The surface this nanobody covers is mostly helical, with short stretches of loop, and it mixes aromatic and aliphatic side chains with polar and acidic ones. It belongs to a DUF3291 domain-containing protein from Bacteroidota. All the structures and binding effects we will discuss come from computation, and none has been measured.

Here is the target: MPRLAQFNIIKLIDELDSPTIKEFKDFLAPVNLLAEDSPGFIWRLKDETGTDATAIETPYEDPLIFVNMSVWKDYASLADYTYQTVHSYFLKSRKKWASKMAGHTAVMWYIEEGHIPSLAEAKDKLDVLNSKGSGPEAFSMTDVYHVDGSKLKS

And here is the starting nanobody: QVQLVESGGGLVQAGGSLRLSCAASGRTSSLSSMGWFRRAPGKEREFVATIHRKFNLTFYTDSVKGRFTISRDHAKNTVSLQMNSLRPEDTAVYYCAASSRRGLFPDEEKYDYWGQGTRVTVSA

This is the structural model for those sequences.
């Protein structure tokens, strides 16, 4: 059974330890624990400490760009977590801490069961989304596809 | 089957404090989270705060953040809402709610069990 990978980036307006970013940093552990508790959760990117992904080397040169990635059973599971839980308040608040970026900042794609996606793989998928738009290979949170390549009405 | 009973409502002057409590009874082991909603006169019921049964995770609507504190007492199956710096806009019937769904939710449709409500009136 194919699984759904989701990768997202954020460019912060200031460094992680700044007072301006404190609220963002304080959200990380709670939302990550919530994801792990959610039905259909499989795996998430985290550093050697296991708390979040903020110390991980990324494929981006900009030190203010941070990444997050997770694997879910299906889109319904990911969407329920993303939009139906209190995670939705984190999304609404994200604009307080994020610099404007060109193009998409989140991408989804299907992977074989048991596969753990790499950051290089994830960046390639985001590049596909930015160059070709949403399609069966890589798609945005607003333009979702089924594993069979047909468009999913969200 | 779970029953929820609120207490602690009343009349208070603006700037004052109240502590609401919600006691859960019945088959409470299936509960994943508990929270508070409120309905002001002439308005729809709105989310106030929620707390995860297992993890120390709490979440608040923006208008109460910093003034209200939700907490739980595992031994007594109770959830409390400490309301400080009350404003006339906080006047409402406050409802305790509980969900058996894993997660924390701001939507009332995710909550399976509801109390009868307790009235809080904040005078100017």
């Amino acid at each position: 059974m194919p699984r759904l990978a989701q990768f997202n980036i954020i460019k912060l307006i200031d460094e992680l330890d700044s007072p301006t970013i404190k609220e963002f940093k304080d959200f990380l552990a709670p939302v990550n624990l919530l994801a792990e508790d959610s039905p259909g959760f499989i795996w998430r990117l985290k550093d050697e400490t296991g708390t979040d992904a903020t110390a991980i080397e990324t494929p981006y040169e900009d030190p203010l760009i941070f990444v997050n990635m997770s694997v879910w059973k299906d889109y319904a599971s990911l969407a329920d977590y993303t939009y139906q839980t209190v995670h939705s308040y984190f999304l609404k608040s994200r604009k307080k801490w994020a610099s404007k970026m060109a193009g998409h900042t989140a991408v989804m794609w299907y992977i074989e069961e048991g596969h753990i996606p790499s950051l290089a793989e994830a960046k390639d998928k985001l590049d596909v989304l930015n160059s070709k738009g949403s399609g069966p290979e890589a798609f945005s949170m607003t333009d979702v596809y089924h594993v069979d390549g047909s468009k999913l009405k969200s | 089957q779970v029953q929820l009973v609120e207490s602690g409502g009343g009349l208070v002057q603006a700037g004052g404090s109240l502590r609401l409590s919600c006691a859960a009874s019945g088959r409470t082991s299936s509960l994943s989270s508990m929270g508070w909603f409120r309905r002001a006169p002439g308005k729809e019921r709105e989310f106030v705060a929620t707390i995860h049964r297992k993890f120390n995770l709490t979440f608040y609507t923006d208008s109460v953040k910093g003034r209200f504190t939700i907490s739980r007492d595992h031994a007594k199956n109770t959830v409390s809402l400490q309301m400080n710096s009350l404003r006339p806009e906080d006047t409402a019937v406050y409802y305790c709610a509980a969900s058996s769904r894993r997660g924390l939710f701001p939507d009332e449709e995710k909550y399976d069990y509801w109390g009868q409500g307790t009235r809080v009136t904040v005078s100017a």

Residues are numbered sequentially along each chain, rather than by an antibody scheme. In the binder's CDR2 loop, His52 hydrogen bonds to target Asp37, while Phe55, Leu57 and Phe59 lie against the helices. CDR3 contributes residues 102 to 106, along with Lys110. We compare each design with the best one so far, which we call the template, beginning with this starting sequence.

We begin in CDR2 with Phe59Ile, which is predicted to weaken binding greatly. In the template, the phenylalanine rests against target Phe27, Val86 and Tyr89, bridging two separate stretches of the target chain. With isoleucine, the nanobody cannot be placed reliably on the target. Isoleucine is hydrophobic too, so the likely loss is the reach and flat face of the ring.

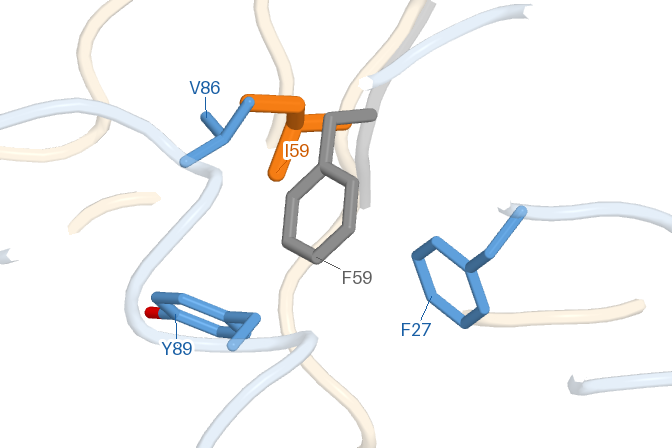
Phe59Ile laid onto the template's pose, with the old side chain in gray, the new one in orange, and target Phe27, Val86 and Tyr89 in blue. Only one of the repeated predictions is pictured each time, with dashes for its possible hydrogen bonds; the text goes by what most predictions agree on, which may be fewer bonds.

In the same loop, Phe55Leu is predicted to strengthen binding. Both side chains lie against target Asp37, so the contacts do not explain the gain. Perhaps the smaller, more flexible leucine fits more easily beside that residue. This design becomes the template.

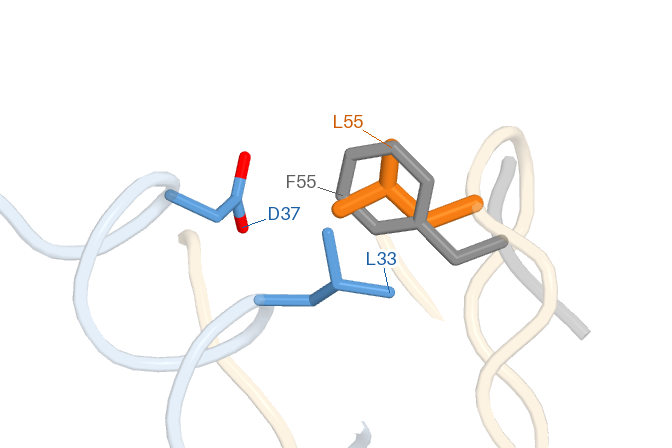
Phe55Leu beside target Leu33 and Asp37.

Next comes Phe59Tyr, and binding is predicted to weaken sharply. Tyrosine keeps the ring that meets target Phe27, Val86 and Tyr89 and adds only a hydroxyl, yet no dependable complex emerges. We can infer that the site may lack room for that group, or a partner to compensate for taking it out of water.

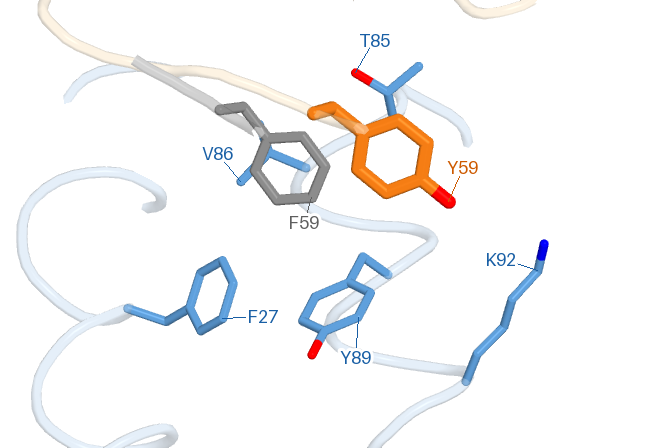
Phe59Tyr among target Phe27, Thr85, Val86, Tyr89 and Lys92.

What about Phe59Val? It is predicted to weaken binding by a wide margin, and the binder's position becomes uncertain. Valine is short and branches close to the backbone, so it probably cannot span target Phe27, Val86 and Tyr89 as phenylalanine does.

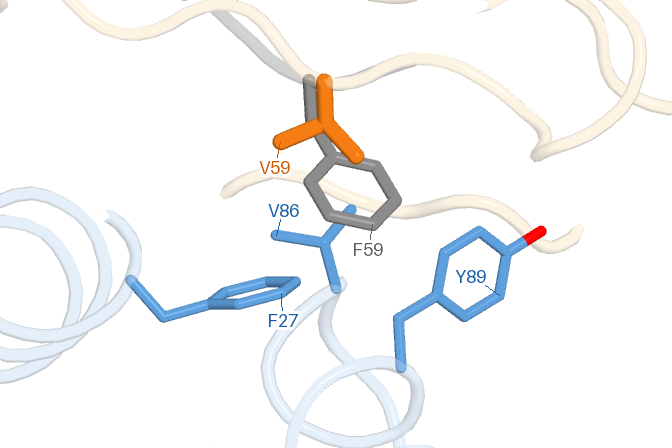
Phe59Val facing target Phe27, Val86 and Tyr89.

At the beginning of CDR2, Thr50Met is predicted to weaken binding severely. The threonine only grazes target Val86, and with methionine we have no trustworthy arrangement to inspect. A light contact need not mean spare room, and the longer side chain may crowd either the target or the binder's own loops.

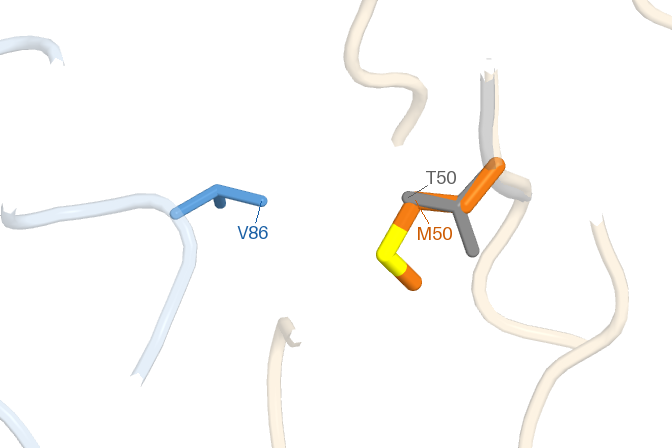
Thr50Met laid onto the template's pose, near target Val86.

Moving to CDR3, we have Gly103Asn, a change predicted to weaken binding greatly. The template's glycine hydrogen bonds through its backbone to target Asp37, whereas the variant has no well-defined binding position. Glycine allows close approach and unusual backbone angles, and adding a side chain could interfere with either.

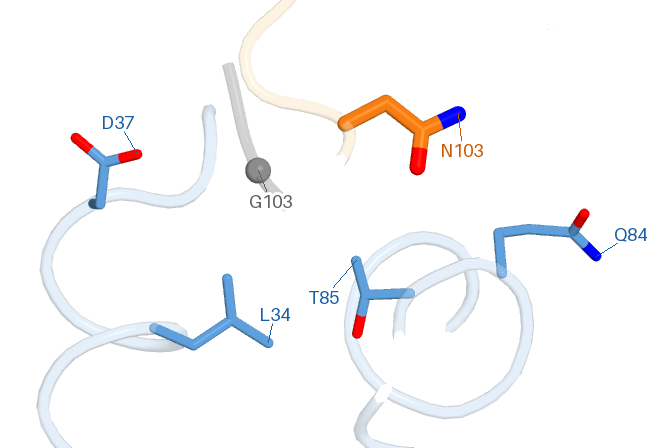
Gly103Asn laid onto the template's pose, with target Leu34, Asp37, Gln84 and Thr85.

With His52Leu, back in CDR2, binding is predicted to weaken steeply. Histidine both rests against target Asp37 and hydrogen bonds to it, and a leucine side chain cannot make that bond. The resulting complex is too uncertain to read, but putting hydrocarbon where a carboxylate had a polar partner is a plausible cost.

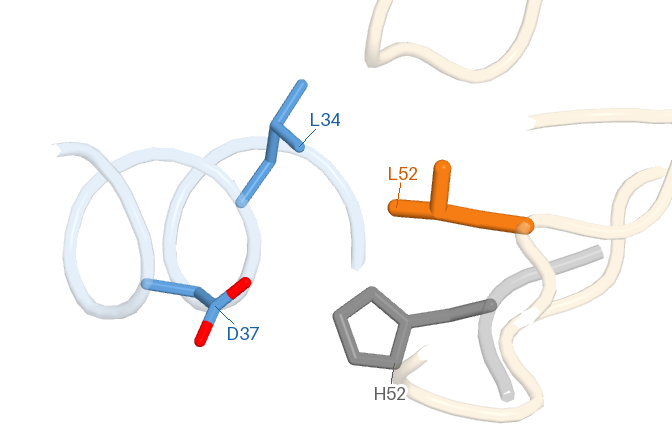
His52Leu next to target Leu34 and Asp37.

The design carrying Phe59Leu is predicted to weaken binding greatly. The ring that meets target Phe27, Val86 and Tyr89 is gone, and so is any reliable placement of the binder. Leucine branches farther from the backbone than isoleucine or valine, yet shares their outcome, which suggests that this patch favors an aromatic ring over hydrophobicity alone.

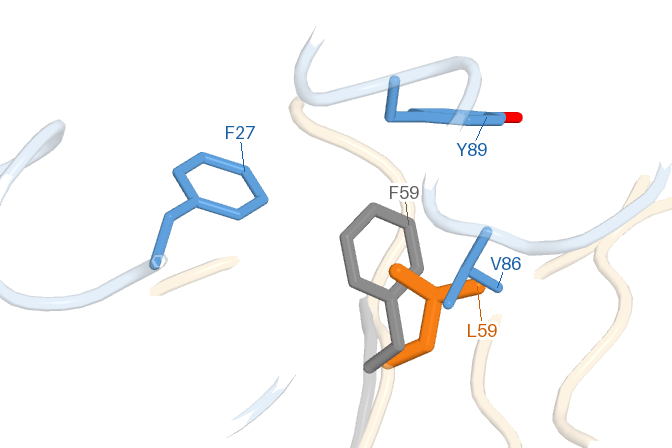
Phe59Leu laid onto the template's pose, against target Phe27, Val86 and Tyr89.

In CDR3, Arg102Asn is predicted to weaken binding drastically. Notice that the arginine's contact is with target Pro39, an uncharged loop residue. Arginine offers a long chain and a flat end for packing, and asparagine may simply fall short. That remains an inference, because the variant gives no convincing complex.

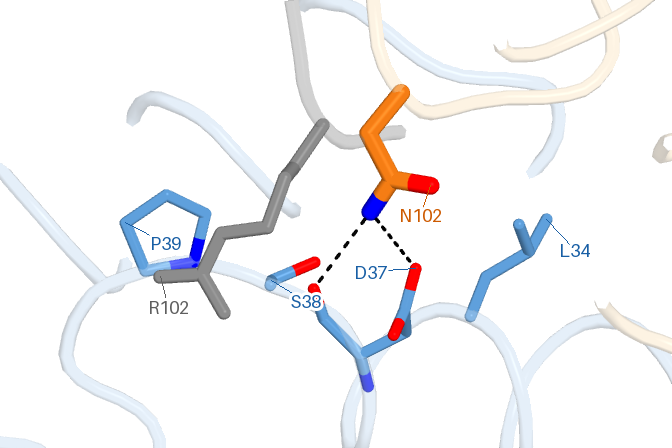
Arg102Asn near target Leu34, Asp37, Ser38 and Pro39.

Farther along CDR3, Lys110Asn is predicted to leave binding about the same. Although this lysine forms a salt bridge with target Asp80 in the starting design, in the current template it only brushes target Gln84. Asparagine makes no consistent contact, while binder Arg101 picks up a salt bridge to Asp80. Either little is lost or the new pairing offsets it. The template keeps its lysine.

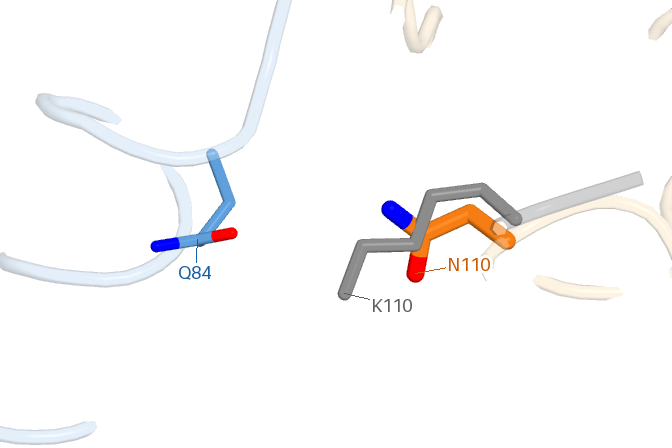
Lys110Asn beside target Gln84.

Now take Pro106Met, also in CDR3, which is predicted to strengthen binding. Proline touches target Thr85, Val86 and Tyr89, while methionine in this design settles against Val86, so wider coverage does not account for the result. A flexible hydrophobic side chain may fit that valine better, or removing proline may let the loop relax. We carry Met106 forward alongside Leu55.

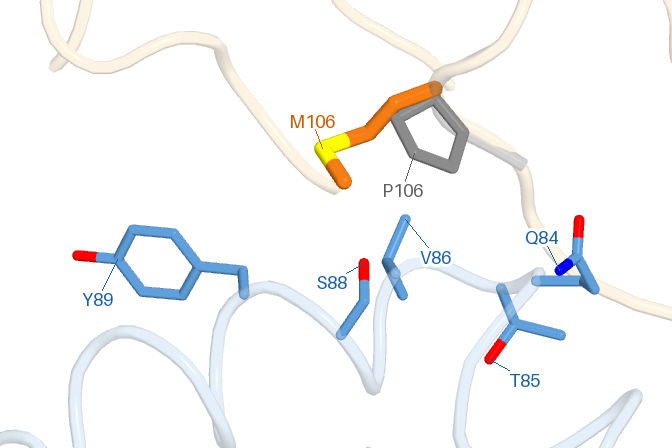
Pro106Met with target Gln84, Thr85, Val86, Ser88 and Tyr89.

The next design pairs Phe59Tyr in CDR2 with Arg102His in CDR3, and it is predicted to weaken binding greatly. In the template, Phe59 meets target Phe27, Val86 and Tyr89, and Arg102 meets target Pro39. With both replaced, the binding geometry is unresolved. The tyrosine was very costly by itself on an earlier template, so we cannot tell what the histidine contributes.

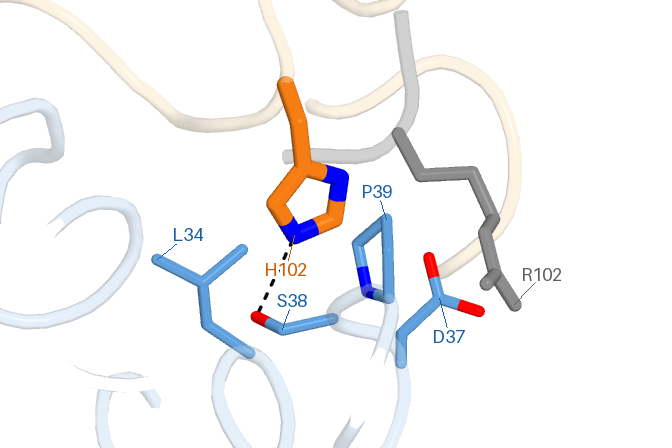
Arg102His near target Leu34, Asp37, Ser38 and Pro39.

Two CDR2 changes made together, Arg53Leu and Leu57Ile, are predicted to strengthen binding. Position 53 has no lasting contact with the target before or after. At position 57, leucine touches target Pro30, Leu33 and Leu34, and isoleucine keeps only Pro30. Meanwhile, the unchanged binder residue Lys54 gains a salt bridge to target Asp37. The pair may help by adjusting the loop so that these charges meet, though we cannot credit either change alone. Both enter the template.

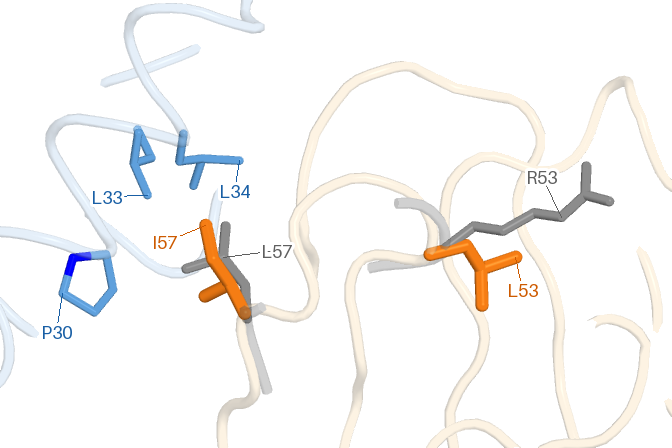
Leu57Ile and Arg53Leu, with target Pro30, Leu33 and Leu34.

On this template we revisit Phe59Tyr, and it is predicted to weaken binding, though less severely than before. This time the complex is interpretable, and tyrosine keeps the contacts with target Phe27, Val86 and Tyr89. Nearby, binder framework residue Asp62 loses its hydrogen bond to Tyr89, along with a presumably unfavorable approach to target Glu23. The hydroxyl may therefore disturb the surrounding fit even when the ring keeps its partners. Phe59 stays.

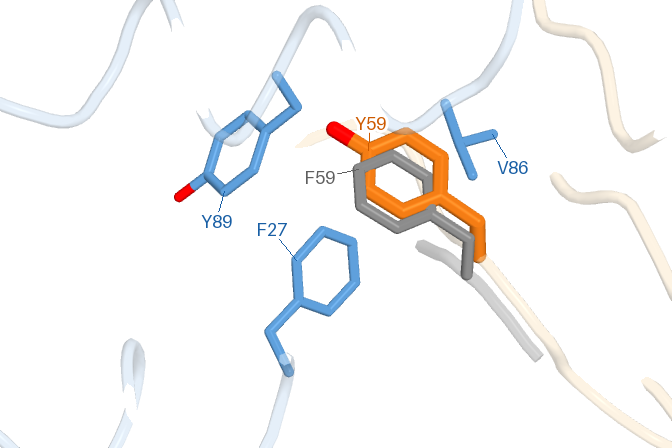
Phe59Tyr against target Phe27, Val86 and Tyr89.

With Gly103Leu in CDR3, binding is predicted to weaken greatly. Glycine in this template makes only glancing contact with target Leu34. Leucine reaches target Leu34, Ser38 and Thr85, and binder Arg102 gains a salt bridge to target Asp37, so the contacts alone would mislead us. Since asparagine was also costly here, the likelier explanation is that the loop depends on glycine's small size or backbone freedom. We keep the glycine.

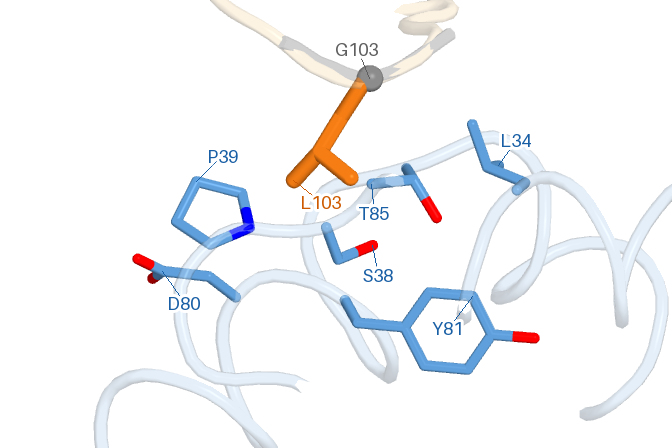
Gly103Leu among target Leu34, Ser38, Pro39, Asp80, Tyr81 and Thr85.

The best design overall therefore carries Arg53Leu, Phe55Leu, Leu57Ile and Pro106Met. Together these changes are predicted to strengthen binding greatly over the start, and the interface is modelled with confidence.

Here is its sequence: QVQLVESGGGLVQAGGSLRLSCAASGRTSSLSSMGWFRRAPGKEREFVATIHLKLNITFYTDSVKGRFTISRDHAKNTVSLQMNSLRPEDTAVYYCAASSRRGLFMDEEKYDYWGQGTRVTVSA

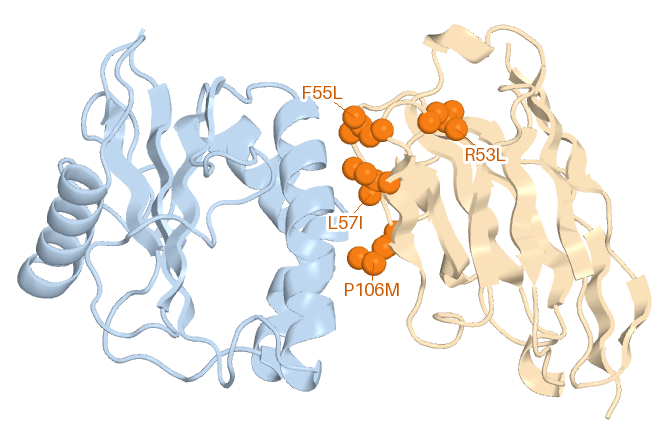
The whole final complex, with the target in pale blue, the binder in pale orange and the side chains that differ from the start as orange spheres.

So what does this target want from a binder? The predictions favor phenylalanine at binder position 59, against target Phe27, Val86 and Tyr89. CDR3 extends that hydrophobic contact, with Met106 meeting Val86 and Tyr89 in the final complex. Binder Leu104 covers target Leu34 and Val86 and makes a backbone hydrogen bond with the valine, while binder Phe105 lies along target Gln84 and Thr85. From the framework, Asp62 and Lys65 hydrogen bond to target Tyr89, and Lys65 pairs with target Glu23. Positions 62, 65, 104 and 105 were never varied, so their roles rest on the structure alone.

Around target Asp37, the predictions favor polar partners, with a hydrogen bond from His52 and a salt bridge from Lys54. They also favor leucine over phenylalanine at binder position 55, and Leu53 with Ile57 as a pair. In CDR3 they prefer the long arginine at 102 against target Pro39 and glycine at 103, while position 110 accepts lysine or asparagine. The changes to avoid, on these predictions, are an aliphatic residue or tyrosine at 59, a long side chain such as methionine at 50, loss of the hydrogen bond at 52, a short replacement at 102, and added bulk at 103, even when it brings new contacts.